A methionine on one of the target's strands sat in the middle of this binding site, with a helix on one side and a run of loops on the other. The target was a 4Fe-4S single cluster domain-containing protein from Aeromicrobium, possibly just one domain of it, and the binder was a 91-residue minibinder. Every structure and outcome here came from a model, and none was checked at the bench.

Target: MVAAAELSVHRLAAPITSLGPGRRAGLWVQGCSIGCAGCASTDTWDGADGQRLPVSTLARQVADLLDGEALDGLTISGGEPFQQADALADCLDLLRAAGALADRDVLVFTGYAAPRARRLSTRLWEHADAVVAGPYRADQPGDGWLRASGNQQLLHLTPLGHERFVDPERATTVNVTVSGGSLVMAGLPAAGDLDRFRAEMSRRGIDFPEVSWQS

Starting binder: MKKIKRYFFSNGGIDISPTLIKNSPDEPWKFLIEIQVKNKEDALVIAAEMALAFSEILRERKKEEKDSDKPDKPIMDVNVDGEEYTYEFKD

This is the structural model for those sequences.
């Protein structure tokens, strides 16, 4: 029986094509570990979006999404996955036991440098076929694909990771997914792109009065 | 709690109710934007406007840059209820 561990989830969405090769399920975890910072979850997430979910519930949702959308892989991002590493590893264990990750790669984004991420959780690290590791630095140009800044590393950890994570000739920069009355836009913008995007959308009659990147 | 605003587009006054999702404080360069829409037609119009907005951003960036190590043709994919559209951004 899987323990009653919970994961703080910001969003689960598919298909995502801008955060790894092929068509992916995107799992964004909530910023600071809501399990550790239970006070933040009780104040912000109780009865609201971006909820704490039992790991078994999340695993079923991810498995259904991977199969129902015929997806190629799973991208884990959001806040900091390695701050919820045990719950994520439990979720990935369940997915593998269900066969949901057969021929599907796992990509993890982390703001930690690779040695630190690996030390924080060998379990989560060993579930990944590829990792993008390192903090974002606006003064170092990215690779136009998965490294938003040049200091970051794309690490291939398994044969599947080496096979799937080959720098493409053309990379999807932004994707938009519309499902069930929601429009989700995901991507890895270059420095200044989000401000330009907000300004251009305003010229087109769509105002974003508050945005997270200008606070 | 943020208030949802209605917007009229040049394409005939389509109502939208956008809710912007804050990026993680630790990873501000990644973004996820979620917009609540009333129906698929509104979602398609908003997606088209987003594609046009990013096209303008690319065009302005090309004016600012002389040489690049990567192609200047970013791609925007749009999926609407299983139907996929790909936008290539032009000069």
């Amino acid at each position: 029986m899987v323990a009653a561990a919970e994961l703080s989830v910001h969003r689960l969405a598919a298909p995502i094509t801008s955060l790894g090769p092929g068509r992916r399920a995107g799992l964004w975890v909530q910023g600071c570990s809501i399990g550790c910072a239970g006070c933040a979850s009780t104040d912000t997430w109780d009865g609201a979006d971006g909820q704490r979910l039992p790991v078994s519930t999340l695993a079923r949702q991810v498995a259904d999404l991977l199969d129902g959308e015929a997806l190629d892989g799973l991208t884990i991002s959001g806040g900091e996955p390695f701050q919820q590493a045990d719950a994520l590893a439990d979720c990935l264990d369940l997915l593998r036991a269900a066969g949901a990750l057969a021929d599907r790669d796992v990509l993890v984004f982390t703001g930690y440098a690779a040695p630190r991420a690996r030390r924080l959780s060998t379990r989560l690290w060993e579930h990944a076929d590829a990792v993008v590791a390192g903090p974002y630095r606006a003064d170092q140009p990215g690779d136009g694909w998965l490294r938003a800044s040049g200091n970051q590393q794309l690490l291939h950890l398994t044969p599947l990771g080496h096979e799937r994570f080959v720098d493409p000739e053309r990379a999807t920069t932004v994707n938009v997914t519309v499902s069930g009355g929601s429009l989700v836009m995901a991507g890895l913008p270059a420095a200044g792109d989000l401000d330009r995007f907000r300004a251009e959308m305003s010229r087109r009659g769509i105002d974003f009065p508050e945005v997270s990147w200008q606070s | 709690m943020k208030k949802i605003k209605r917007y009229f587009f040049s394409n005939g006054g389509i109502d939208i109710s956008p809710t912007l999702i804050k990026n993680s404080p630790d990873e501000p360069w990644k973004f996820l934007i979620e917009i609540q829409v009333k129906n698929k037609e509104d979602a398609l119009v908003i997606a088209a406007e987003m594609a046009l907005a990013f096209s303008e951003i690319l065009r302005e960036r090309k004016k600012e840059e002389k040489d690049s190590d990567k192609p200047d043709k970013p791609i925007m994919d749009v999926n609407v209820d299983g139907e996929e559209y790909t936008y290539e951004f032009k000069d």

Each mutant was made from the incumbent, the best design up to that point, and compared with it. All mutations were in the binder.

## Mutant 1: Q36→E

Q36, on the binder's second strand, hydrogen-bonded to target S182. With glutamate there, predicted binding was essentially unchanged, and the starting design stayed. E36 lost the bond and only grazed target G181, which suggested the bond was worth little.

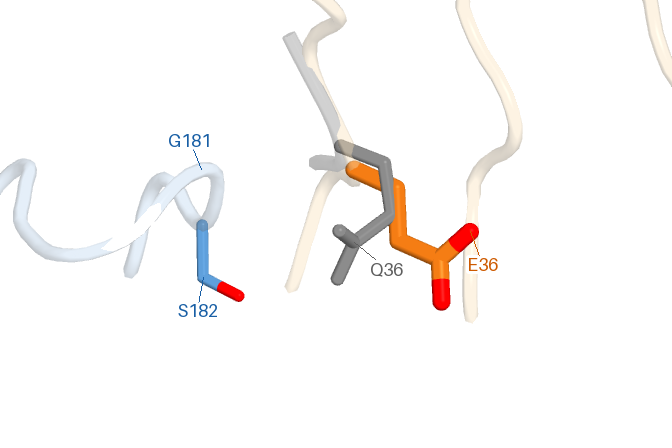
Q36→E beside target G181 and S182, with the old side chain gray, the new one orange and target residues blue. In every panel, a dashed line is a polar contact in that particular model; only those that persist from model to model count as bonds in the text.

## Mutant 2: R61→A

R61, in the binder's helix, formed a salt bridge with target D193. The alanine mutant scored below the incumbent and was dropped. The model could not place it reliably, so its contacts were unknown. Alanine cannot pair with an aspartate, and the missing bridge was a plausible cause.

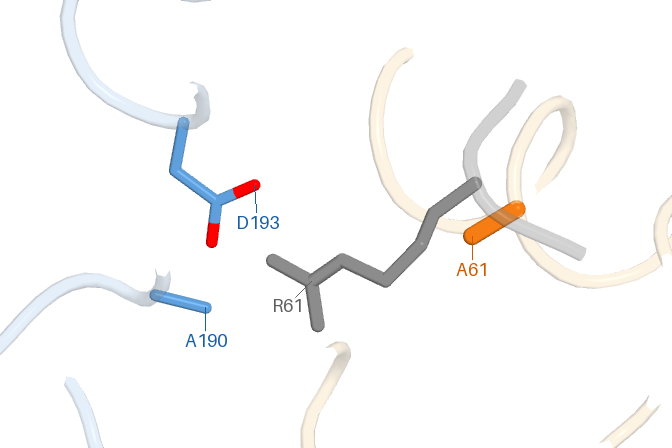
R61→A with target A190 and D193.

## Mutant 3: F54→W

F54, also in the helix, lay against target V174 and M185, the central methionine. Tryptophan was predicted to stabilize the complex, and this mutant became the incumbent. W54 kept both partners and also reached target P189, D193 and F197. The larger ring probably filled spare room between the target's strands and helix.

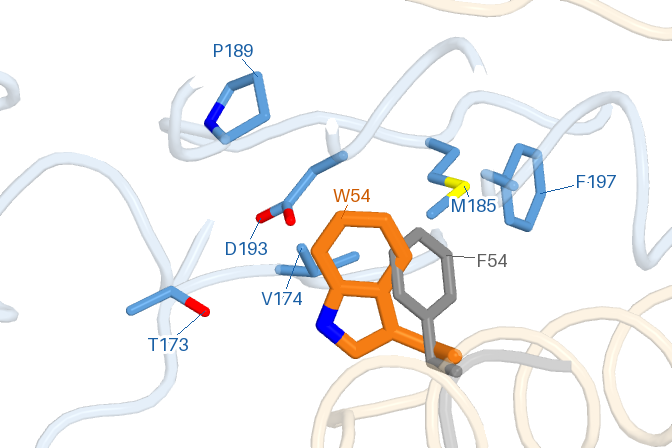
F54→W among target T173, V174, M185, P189, D193 and F197.

## Mutant 4: P18→I/N23→V

P18, on the first strand, touched target F208, while N23 in the following loop made a backbone hydrogen bond to target S212. Predicted binding improved, and both mutations were carried forward. I18 touched target F208 and P209, and V23 settled against target L194 and W213. Added nonpolar contact was a likely reason, but neither mutation was tried alone, so the credit could not be divided.

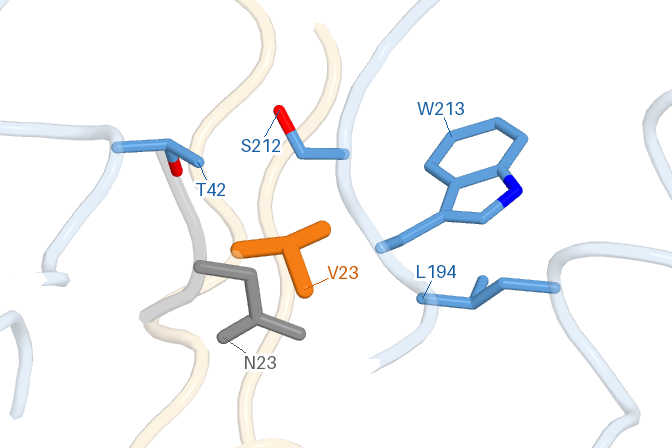
N23→V with target T42, L194, S212 and W213.

## Mutant 5: D26→N

Loop residue D26 had no consistent partner on the target. The asparagine mutant scored level with the incumbent and was not kept. N26 merely brushed target Y136, so the charge at this position seemed to matter little.

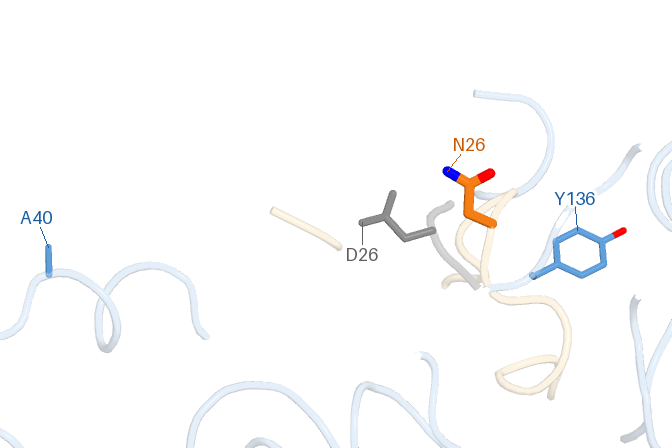
D26→N with target A40 and Y136.

## Mutant 6: I57→V

Helix residue I57 rested on target D193, R196 and F197. Valine outperformed it in silico, giving a new incumbent. V57 touched the same residues, while binder I21 picked up target S212 and binder P74 picked up target R170 and T172. A shorter side chain one turn from the bulky W54 may have let the helix seat better, though the local contacts did not show why.

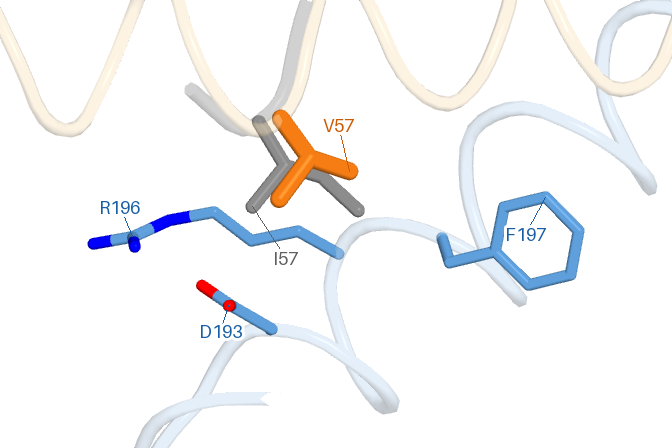
I57→V against target D193, R196 and F197.

## Mutant 7: K22→F

K22, on the first strand, leaned on target H10. Phenylalanine made no real difference to the score, and lysine stayed. F22 lay against target W28, D43 and G78 instead, while binder K30 and Q36 lost their hydrogen bonds to target G79 and S182. Gains and losses may have cancelled.

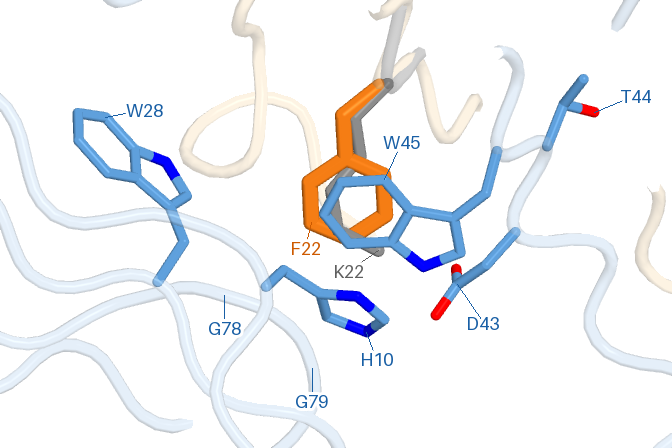
K22→F with target H10, W28, D43, T44, W45, G78 and G79.

## Mutant 8: T19→M/E64→D

T19, on the first strand, had no lasting target contact, whereas helix residue E64 formed a salt bridge with target R196. The pair reduced predicted binding and was discarded. Neither new residue held a contact. Aspartate, one carbon shorter than glutamate, probably fell short of the arginine, although an effect of M19 could not be excluded.

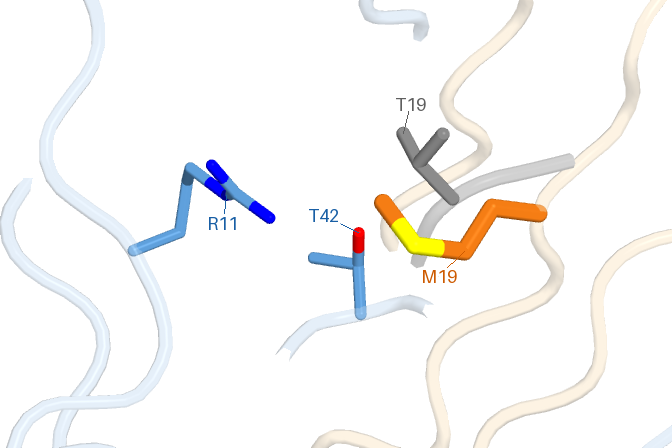
T19→M with target R11 and T42.

## Mutant 9: W29→R

Loop residue W29 nestled among target F109, G111, Y136 and A148, and its backbone hydrogen-bonded to target S77. Arginine was inferior by the score, so tryptophan remained. R29 kept the target S77 and F109 contacts and bonded to the backbone of target G134, but gave up the rest. A flexible, charged chain was apparently a poor substitute for a broad ring in this partly aromatic pocket.

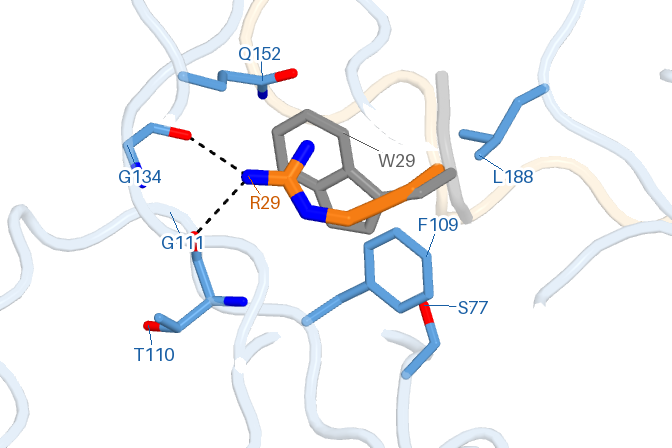
W29→R with target S77, F109, T110, G111, G134, Q152 and L188.

## Mutant 10: A47→L

A47, in the helix, made only glancing contact with target V176, V178 and L183. Leucine was predicted to destabilize the complex and was not adopted. L47 did pack against target V176, but binder L20 lost target R11, and binder I21 lost target S212 and W213. The gap may have been too tight for leucine, despite its hydrophobic lining.

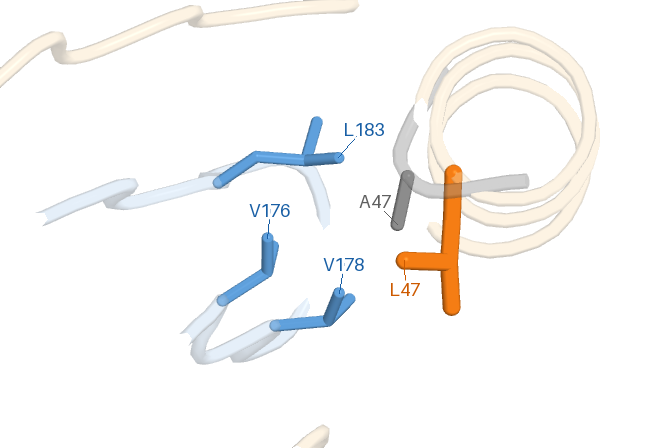
A47→L facing target V176, V178 and L183.

## Mutant 11: S24→P

Loop residue S24 made no stable contact with the target. The proline mutant underperformed in silico, leaving the incumbent in place. P24 found no partner either, and binder I21 lost target W213. Proline restricts the backbone and may have bent the loop unfavorably, but the contacts explained little.

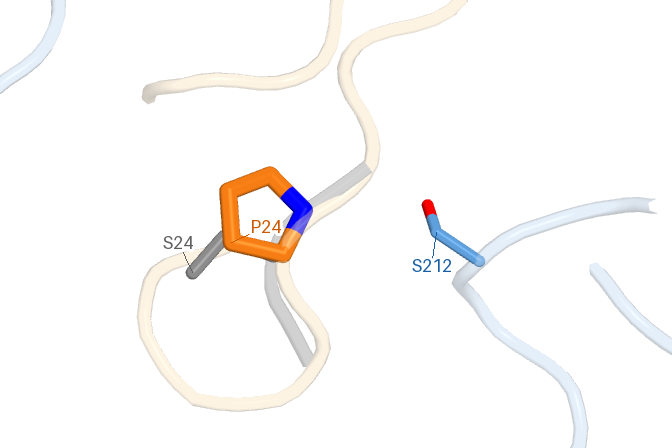
S24→P with target S212.

## Mutant 12: Y7→K/V37→M

Y7 had no regular target contact in the incumbent. V37, just past the second strand, packed against target G181 and shared a backbone hydrogen bond with it. This mutant scored far below the incumbent and was rejected. K7 remained out of contact, and M37 kept the bond but moved its packing to target L183. Methionine might have crowded that corner, or losing the tyrosine might have hurt the binder's own fold. The contacts did not account for so large a drop.

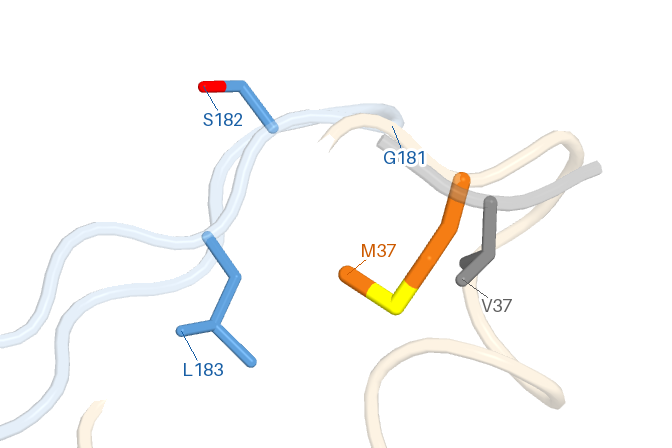
V37→M with target G181, S182 and L183.

## Mutant 13: P28→L/N39→Q

Loop residue P28 sat against target Y136 and A148, and N39, just before the helix, skimmed target G180 and G181. Predicted binding was reduced, and neither mutation was kept. The binder shifted on the target, leaving L28 only lightly touching target Y136, P189 and L194, and Q39 without a steady partner. Proline may have held the loop in shape for binder W29, but its role was not isolated.

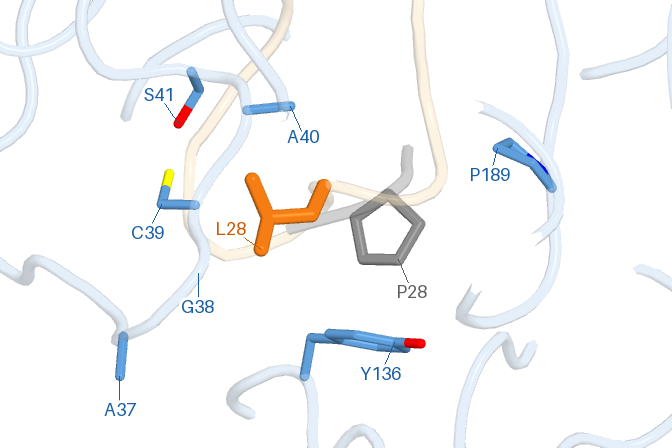
P28→L with target A37, G38, C39, A40, S41, Y136 and P189.

## Mutant 14: K40→R/E88→V

K40, early in the helix, touched target G180, and E88, on the last strand, formed a salt bridge with target R170. The score hardly moved, so the incumbent stood. R40 still touched target G180, while V88 lost contact. That bridge looked dispensable, unless the arginine made up for it.

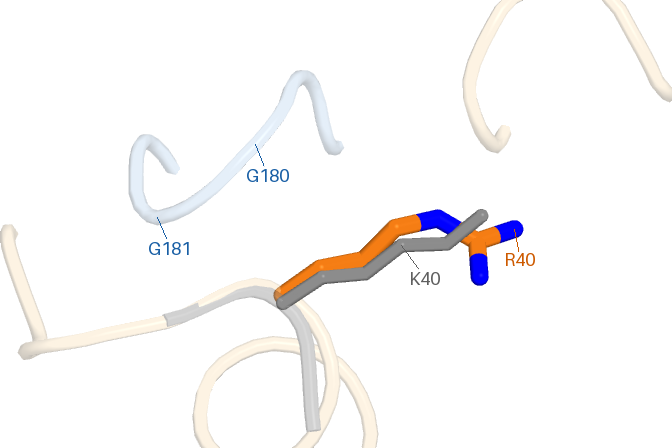
K40→R with target G180 and G181.

## Mutant 15: M50→I

Helix residue M50 fitted among target M185, F197 and M201. Isoleucine scored below methionine and was set aside. I50 kept those partners and even added target L183, but the first strand's contacts with target R11, S212 and W213 were lost. A stiff, beta-branched side chain probably adapted to this pocket less well than a flexible one.

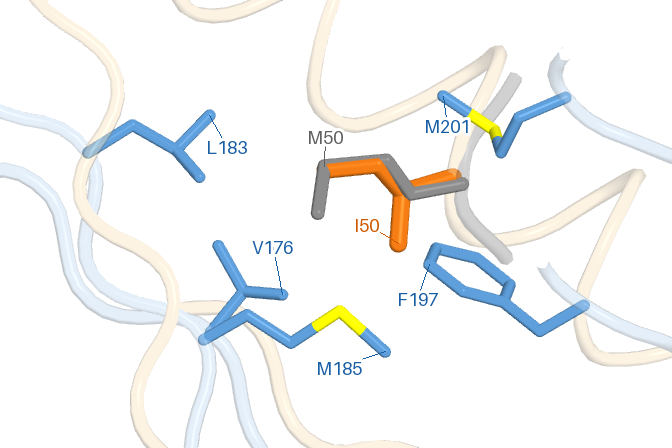
M50→I among target V176, L183, M185, F197 and M201.

## Mutant 16: F31→W/N79→Y

Loop residue F31 lay across target M185, A186, G187, P189 and L194. N79, on the third strand, touched target P15 and made backbone hydrogen bonds to target V176 and V178. Together the mutations were predicted to destabilize the complex, and both were dropped. The binder moved, and W31 retained only target L194, while Y79 kept its contacts and added target T17. This pointed to an oversized ring at 31, without proving it.

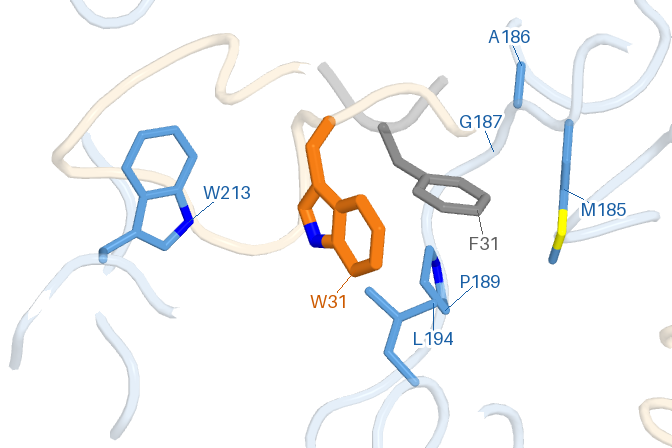
F31→W with target M185, A186, G187, P189, L194 and W213.

## Mutant 17: I18→L

I18, on the first strand, packed against target F208. Its isomer leucine was inferior by the score, so isoleucine stayed. L18 still touched target F208, and beta-branched isoleucine may simply have suited the strand better. Binder L20 and I21 again lost contacts, but that happened in many unrelated mutants and was weak evidence of a specific cause.

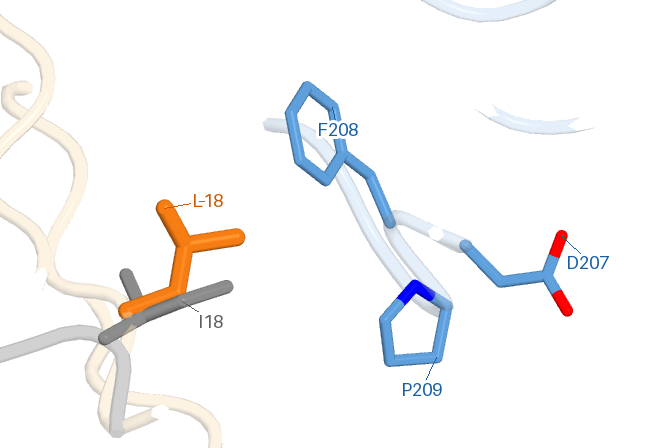
I18→L with target D207, F208 and P209.

## The best design

Mutant 6, carrying P18→I/N23→V/F54→W/I57→V, was the best overall. It scored far above the starting design, and its interface was modelled with confidence.

Final binder: MKKIKRYFFSNGGIDISITLIKVSPDEPWKFLIEIQVKNKEDALVIAAEMALAWSEVLRERKKEEKDSDKPDKPIMDVNVDGEEYTYEFKD

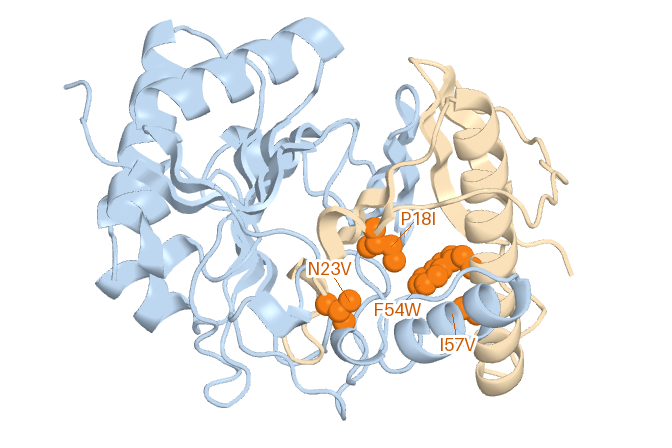
The final complex, with the target pale blue, the binder pale orange and the side chains that differ from the start as orange spheres.

## What the predictions favored

The modelled interface rested on backbone pairing along two target strands. Binder I33, I35 and V37 bonded to target M185, L183 and G181, while binder D77, N79 and D81 bonded to target V174, V176 and V178.

Between them, the predictions favored a closely fitted hydrophobic helix face around target M185 and F197: tryptophan at binder position 54, flexible methionine at 50, valine at 57 and small alanine at 47. Elsewhere on the binder they favored tryptophan at 29 for the target F109/Y136 pocket and isoleucine at 18 against target F208. Valine at 23, proline at 28, phenylalanine at 31 and valine at 37 were supported only by double mutants.

At the rim, arginine at binder 61 was preferred opposite target D193 and, less certainly, glutamate at 64 opposite target R196. Binder positions 22, 26 and 36 tolerated the substitutions tried, as did 40 and 88 together. The changes to avoid, by these predictions, were removing or shortening the helix's charged partners for target D193 and R196, trading the ring at 29 for a charge, putting proline at 24, and adding bulk where the fit was already close.